# Building on a phenylalanine loop: a minibinder against a phage baseplate plug protein

The most distinctive feature of this site is a phenylalanine in one of the target's loops, a large aromatic side chain beside a strand that carries an exposed arginine. The target is a phage baseplate plug family protein from bacteria, and the sequence shown may be one domain of it. The binder is a minibinder of 66 residues.

Target sequence: MTISTKLPLFSEDIYRYSVVLAGQVRYLRFYYNQRASSWHVDIENEGHQTVIKGLALVADYPMMQDYSITGWDGYLYLFPKSNAHLINLKDSKFTIAEHYELYHVYVPERDLE

Starting binder sequence: QEVEYYPTLTLDDDGNLVTETRRESDNELISRDTYSPGDPGVIGVLYSNPDLDDEVLDDILAEYLQ

Structure prediction before any mutation:
């Protein structure tokens, strides 16, 4: 069974919240990088130690799937809504929540072969 | 200027699962999502909420067992 968790997106310049991903409390911090013209996320574990810093949000790609990070399970996926296919992600600073949804996706260990 | 949000999870009078996001500094409601009992998103919401109330969980499971 695949578990997908919607990760809410907002339009504030820098924001954070906590969420449980694959059974672990994570602190997510989102910010818009003006130089890169893209949104980024930092992820911390429950003890506020860095899991990853400066992950650029990219649409239609399983972010962190190929990373070997101890204690991290699954991937992030920025999914375009039905009408978002015509919009360039680089132009999305204020509209990302209108045209995209962010998900964490994982398969619980008991369902793996 | 960094904004901190927190989630809450409740069950409304119609049996829907309601997630709300509030700002930590003043508890202002920022967003609300409502999931009907058959919504495929319910499972992910249940497993991702750090402050899930056992009473809310029991009510949701009772709704699903029909």

The phenylalanine is target F10. In the starting design, binder Y5, T21 and I30 all pack against it. Binder strand 1 runs beside the target strand holding I14, Y15 and R16, and the two are joined by backbone hydrogen bonds from V3 and Y5. Binder E2 forms a salt bridge with target R29. On the other side of the site, Y47 on helix 1 meets target I3, while the loop after that helix places S48 on target T5 and P50 on target V20.

The structures are computer models, and the binding effects are predictions scored from those modelled interfaces, not measurements. Each variant below is compared with the parent, meaning the best design so far.

## Around K6, T5 and F10

The first variant carries two mutations, Y to D at position 35 and G to A at position 44. Predicted affinity falls sharply, and the parent stays. In the parent, Y35 on strand 3 lightly touches target K6, and G44 on helix 1 sits close to target I3, S4 and T5. The model no longer places the variant reliably, so its new contacts can't be read. An acid near K6 looks reasonable on charge alone, so the added methyl at position 44 may be the trouble, but the pair doesn't separate the two.

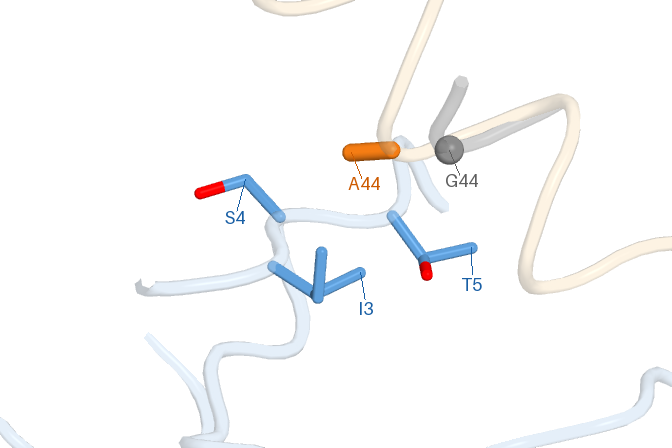
The G to A mutation at position 44, with the old side chain in gray, the new one in orange and target residues I3, S4 and T5 in blue. Only one of the repeated predictions is pictured each time, with dashes for its possible hydrogen bonds; a bond that most other predictions lack is treated as absent in the text.

Next come Y to Q at position 5 and S to H at position 48. The predicted effect is strongly negative, so the parent is kept. Y5 packs on target F10 and Y15 and shares a backbone hydrogen bond with R16; S48 rests on T5 and has a backbone hydrogen bond with V20. With both changed, the modelled pose is lost. Glutamine is polar and has no ring to offer F10, which probably hurts, though the histidine may contribute as well.

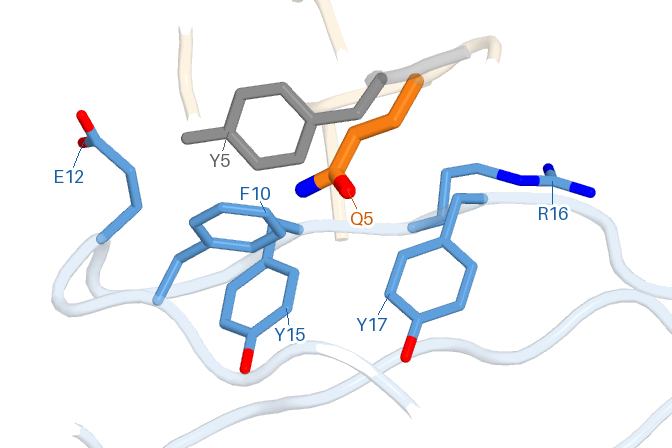
The Y to Q mutation at position 5, laid onto the parent's pose, near target F10, Y15 and R16.

Another variant changes Y to F at position 5 and T to S at position 21. It comes out ahead in the prediction and becomes the parent. F5 still packs on target F10 and Y15, keeps the backbone bond to R16 and adds contact with E12. S21 stays on F10, as T21 did. Elsewhere, binder D33 now forms a salt bridge with target K6. Phenylalanine keeps the aromatic ring and sheds a polar hydroxyl, which plausibly suits this greasy spot, but the gain belongs to the pair.

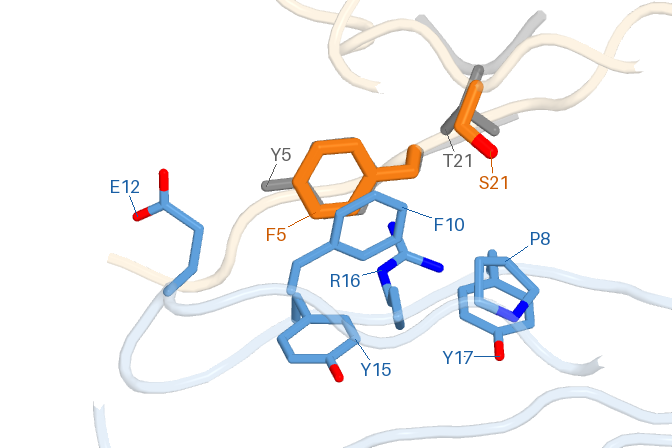
The Y to F mutation at position 5 and the T to S mutation at position 21, near target F10, E12 and Y15.

## Helix 1, over S4 and Y103

Here a single mutation is tested: G to L at position 44. Predicted binding is greatly reduced, and the parent remains. In the parent, the backbone of G44 hydrogen-bonds to target T5. The variant has no dependable modelled pose. Since nothing else changes, the loss can be assigned to this position, and the likely reason is size: leucine brings a bulky side chain to a place where glycine has none.

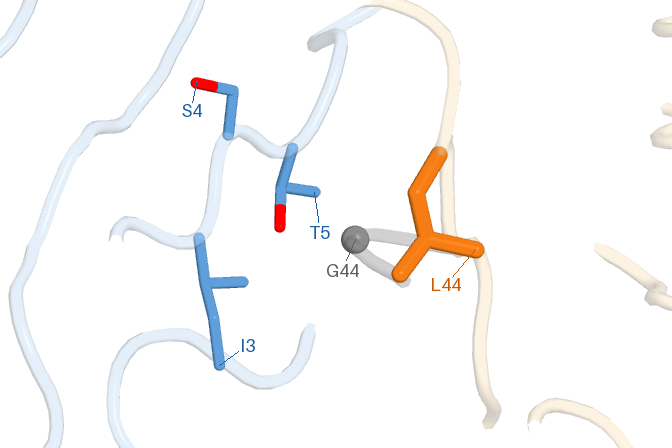
The G to L mutation at position 44, laid onto the parent's pose, near target I3, S4 and T5.

One helical turn earlier, G becomes L at position 41, again as the only mutation. Predicted affinity rises, and the variant is the new parent. G41 had no steady contact with the target, whereas L41 packs on target S4 and Y103. The added nonpolar surface against the tyrosine ring is a likely source of the gain.

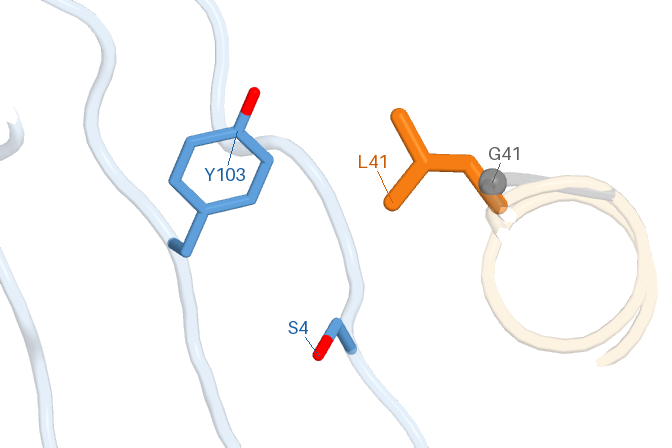
The G to L mutation at position 41, near target S4 and Y103.

## The start of the binder, beside I14, R16 and R29

This variant pairs E to M at position 2 with L to R at position 61. Predicted binding is improved, and both mutations are carried forward. E2 had packed on target I14 and R16 and formed salt bridges with R16 and R29. M2 gives up those charge pairs but packs on I14, Y15, R16 and R29. Position 61, on helix 2, has no steady target contact before or after. Other contacts shift too: P50 gains S18 and V19, while E4 loses its packing on R16, G44 its backbone bond to T5 and S48 its packing on T5. Methionine's long, nonpolar side chain may suit this mixed surface, but the contribution of R61 is not isolated.

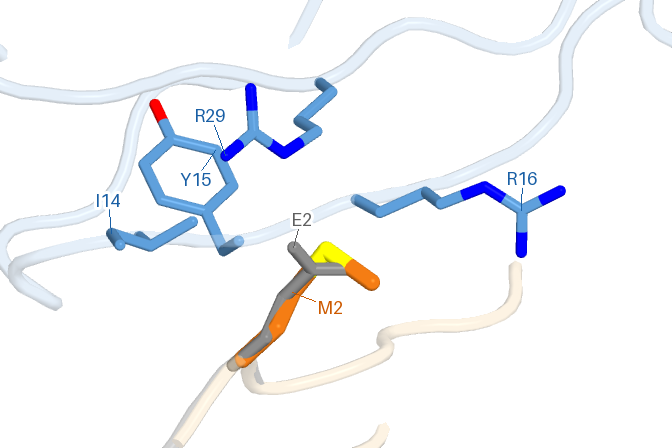
The E to M mutation at position 2, near target I14, Y15, R16 and R29.

Next, T changes to R at position 19 and S to L at position 31. Predicted affinity is essentially unchanged, and the parent stays. R19 gains a side-chain hydrogen bond to the backbone of target K6 and packs on P8. L31 packs on P8 and F10, where S31 only grazed F10. I43 also picks up target M1. These additions bring no predicted benefit, and the contacts don't say why; one mutation may be offsetting the other.

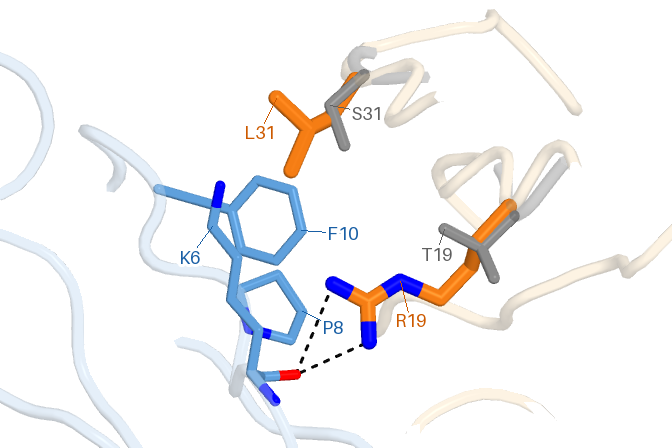
The S to L mutation at position 31 and the T to R mutation at position 19, near target K6, P8 and F10.

Back at the start of the chain, a variant combines M to Q at position 2 with G to H at position 44. It falls far behind in the prediction, leaving the parent in place. M2 packs on target I14, Y15, R16 and R29, and G44 lies lightly against I3, S4 and T5. No reliable modelled interface survives. The histidine alone could account for this, since the single G to L mutation at position 44 already caused a large predicted loss, so the effect of glutamine at position 2 stays open.

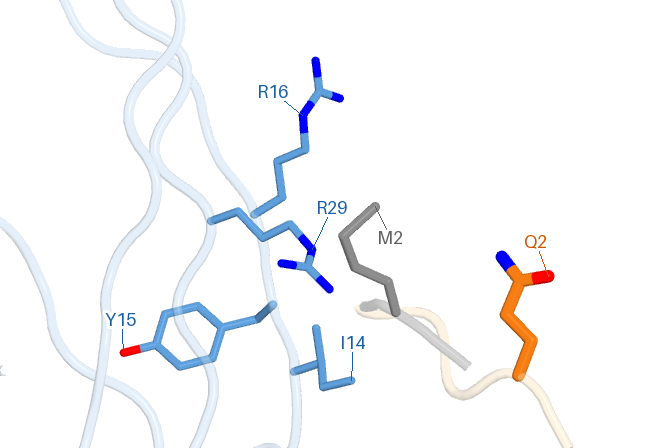
The M to Q mutation at position 2, laid onto the parent's pose, near target I14, Y15, R16 and R29.

## The loop at T5 and V20

Three loop mutations arrive together: N to D at position 27, N to Q at position 49 and D to P at position 53. The predicted effect is positive, and the variant becomes the parent. Positions 27 and 53 have no steady target contact in either design, and position 49 only brushes target V20 in both. The one listed gain is S48 packing on T5 again. The contacts don't show which mutation helps, or how.

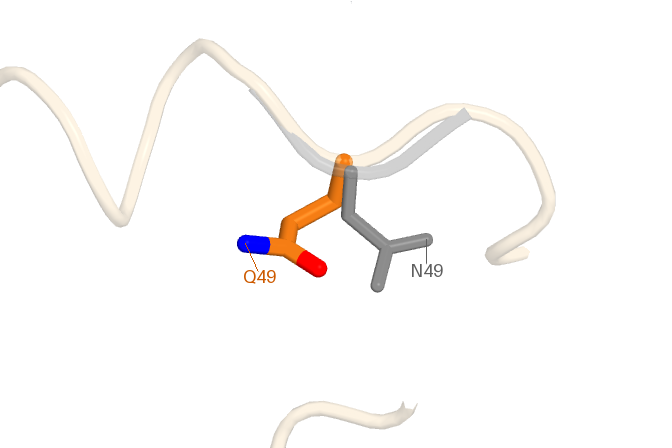
The N to Q mutation at position 49, with no target residue close enough to be drawn.

The following variant has R to I at position 23 and S to D at position 48. Predicted affinity drops steeply, and the parent holds. R23 is lightly in touch with target E12, an oppositely charged partner that isoleucine can't replace. S48 packs on T5 and keeps its backbone hydrogen bond with V20. The variant's pose is not trustworthy, so the share of each mutation is unknown.

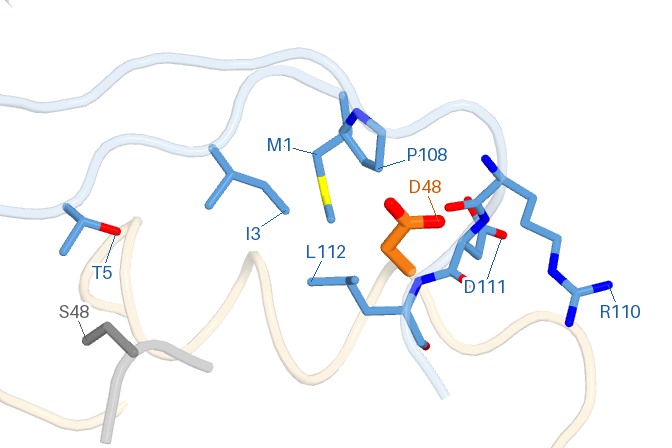
The S to D mutation at position 48, laid onto the parent's pose, near target T5 and its surroundings, including I3 and L112.

A triple variant changes I to K at position 30, Y to V at position 47 and Q to M at position 49. Predicted binding is much reduced, and the parent is retained. I30 packs on target F10, while Y47 packs on L112 and its side chain hydrogen-bonds to the backbone of E113. The model doesn't settle on an interface for the variant. Putting a charge against F10 and removing the tyrosine's ring and hydroxyl are both plausible causes, but they can't be told apart here.

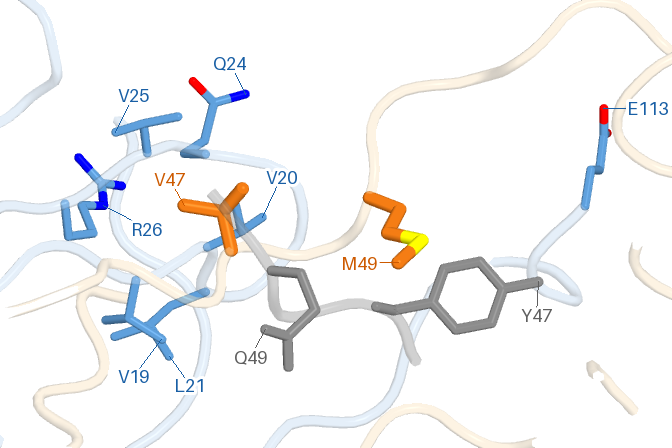
The Y to V mutation at position 47 and the Q to M mutation at position 49, laid onto the parent's pose, near target V19, V20 and E113.

## Strand 1 and its neighbors, from F10 to S18

This variant returns position 5 from F to Y and changes Y to F at position 35. The prediction barely moves, and the parent stays. Y5 keeps its packing on target F10 and Y15 and its backbone bond to R16, losing only E12. F35 gives up a faint touch on K6. The ring at position 5 seems to matter more than its hydroxyl, although the two mutations could be hiding opposite effects.

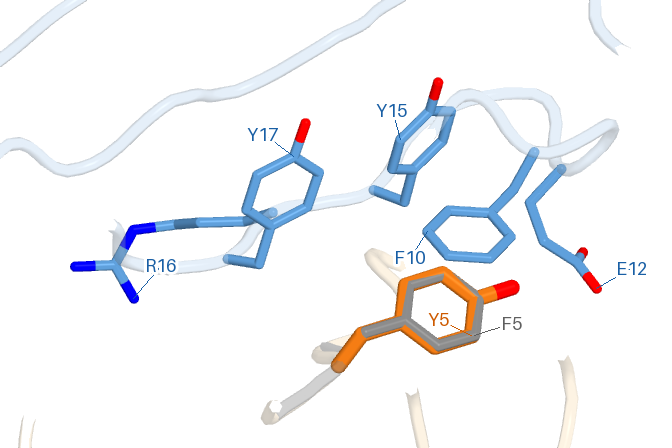
The F to Y mutation at position 5, near target F10, E12, Y15 and R16.

Two small trims follow: I to L at position 30 and S to A at position 48. Predicted affinity decreases, and the parent is unchanged. L30 still packs on target F10, and A48 still packs on T5 and bonds through its backbone to V20. There are even gains, with V3 on Y15, E4 on R16 and a salt bridge from R23 to E12. The listed contacts therefore don't explain the loss.

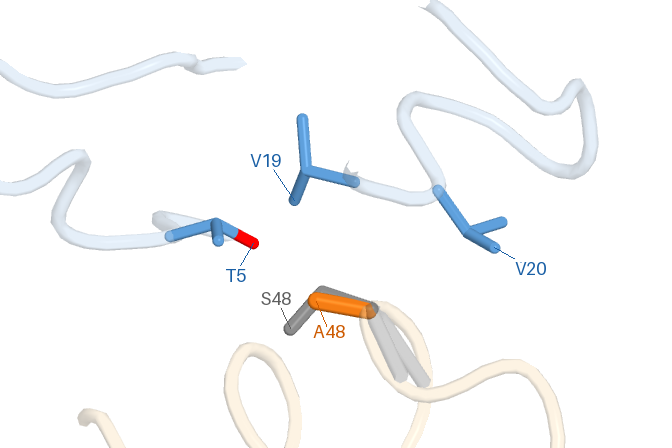
The S to A mutation at position 48, near target T5, V19 and V20.

Now E becomes L at position 4 and R becomes K at position 23. The variant comes out behind in the prediction and is set aside. E4 makes a salt bridge with target R16; L4 can only pack there. K23 forms a salt bridge with E12, G44 regains its backbone bond to T5, and Y47 loses its packing on L112. Losing the negative charge opposite R16 is a likely cost, though not a proven one in a pair.

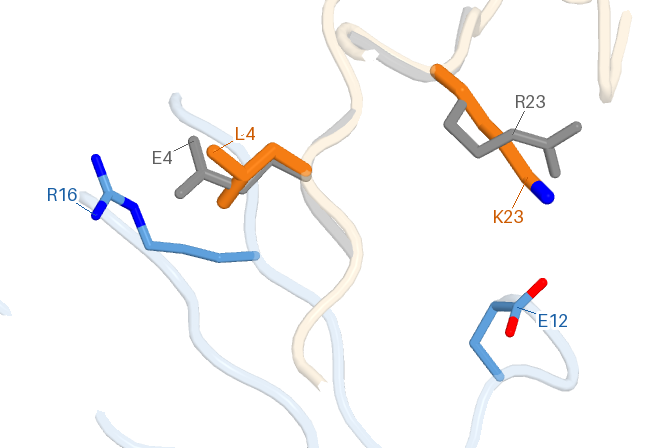
The E to L mutation at position 4 and the R to K mutation at position 23, near target E12 and R16.

A single mutation comes next, P to N at position 7. Predicted affinity falls by a large margin, and the parent stays. P7 lightly touches target S18; N7 lightly touches P8, Y17 and S18. G44 gains a backbone bond to T5, and P50 gains packing on V20. The loss belongs to position 7, yet nothing in these contacts accounts for it.

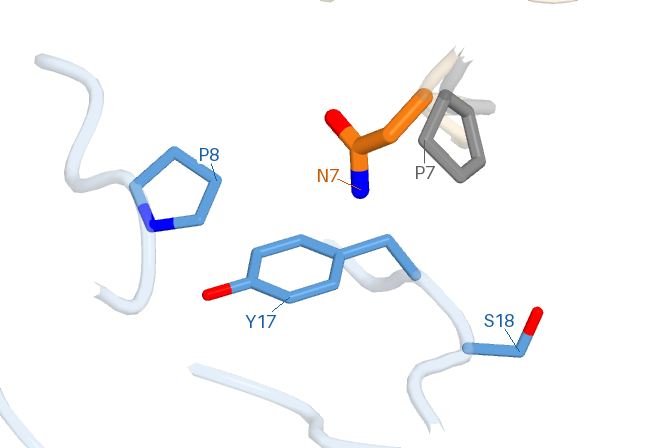
The P to N mutation at position 7, near target P8, Y17 and S18.

## The F10 loop and its edges

One variant carries Q to S at position 1 and S to L at position 31. Predicted binding is improved, and it becomes the parent. Position 1 lightly touches target I14 before and after. L31 packs on F10, where S31 made only slight contact. A nonpolar side chain beside the phenylalanine is a sensible source of the gain, but the same L31 brought no predicted change alongside R19, so its own effect remains uncertain.

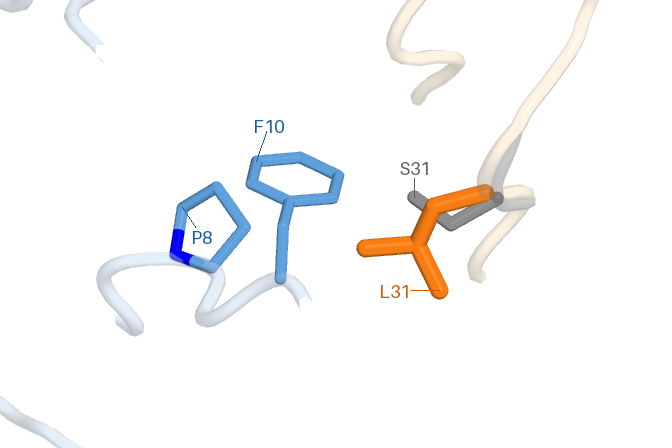
The S to L mutation at position 31, near target P8 and F10.

Another variant combines F to W at position 5, D to S at position 33 and P to S at position 50. Its predicted effect is strongly negative, so the parent stands. F5 packs on target F10, E12 and Y15, D33 holds a salt bridge with K6, and P50 packs on S18 and V19. The modelled pose is lost. Tryptophan's extra bulk, the missing charge opposite K6 and the smaller side chain at position 50 could each contribute.

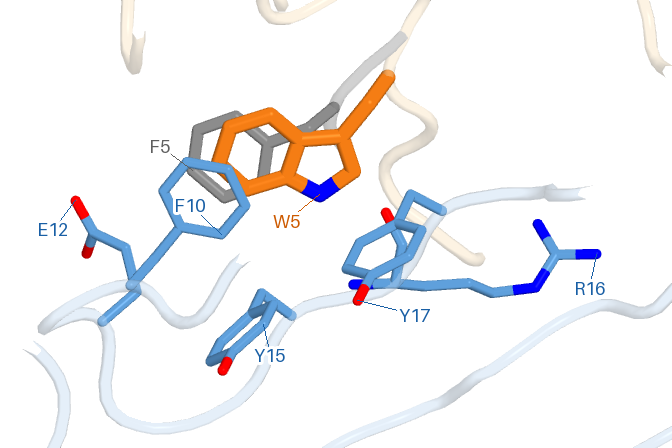
The F to W mutation at position 5, laid onto the parent's pose, near target F10, E12, Y15 and R16.

## The best design and what the site wants

The best design is the parent left standing, with S1 and L31 as its latest additions. Its modelled interface is confident, and its predicted affinity is far ahead of the starting design's.

Final binder sequence: SMVEFYPTLTLDDDGNLVTESRRESDDELILRDTYSPGDPLVIGVLYSQPDLPDEVLDDIRAEYLQ

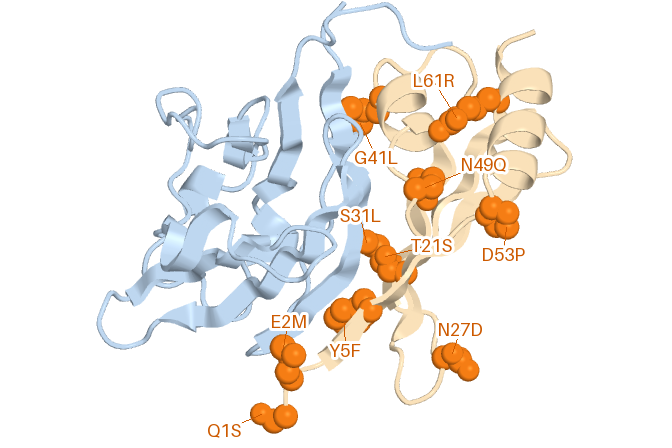
The whole final complex, with the target in pale blue, the binder in pale orange and the side chains that differ from the start as orange spheres.

The predictions favor a binder whose strand 1 pairs with the target strand at I14 and R16, with an aromatic ring at position 5 facing F10 and Y15. Phenylalanine and tyrosine both serve there; glutamine and tryptophan appear only in combinations with large predicted losses. Around F10, S21, I30 and L31 complete the contact. Isoleucine is the safer choice at position 30, since leucine and lysine both sit in variants that fall behind.

Charge matters at the edges. An acid at position 4 suits R16, and one at position 33 suits K6, though neither was tested alone. At position 2, methionine is favored over glutamate, with the caveat that it arrived with R61.

On helix 1, the clearest single gain is leucine at position 41, against S4 and Y103. The clearest warning is at position 44: keep glycine, because leucine alone is predicted to be very costly, and alanine and histidine both appear in heavily reduced variants. Keep P7 too, even though its contacts don't explain its importance.

In the loop after the helix, serine at position 48 is the cautious choice, as histidine, aspartate and alanine all appear in variants that lose predicted affinity. Y47 and P50 are also best left alone until each is tested singly.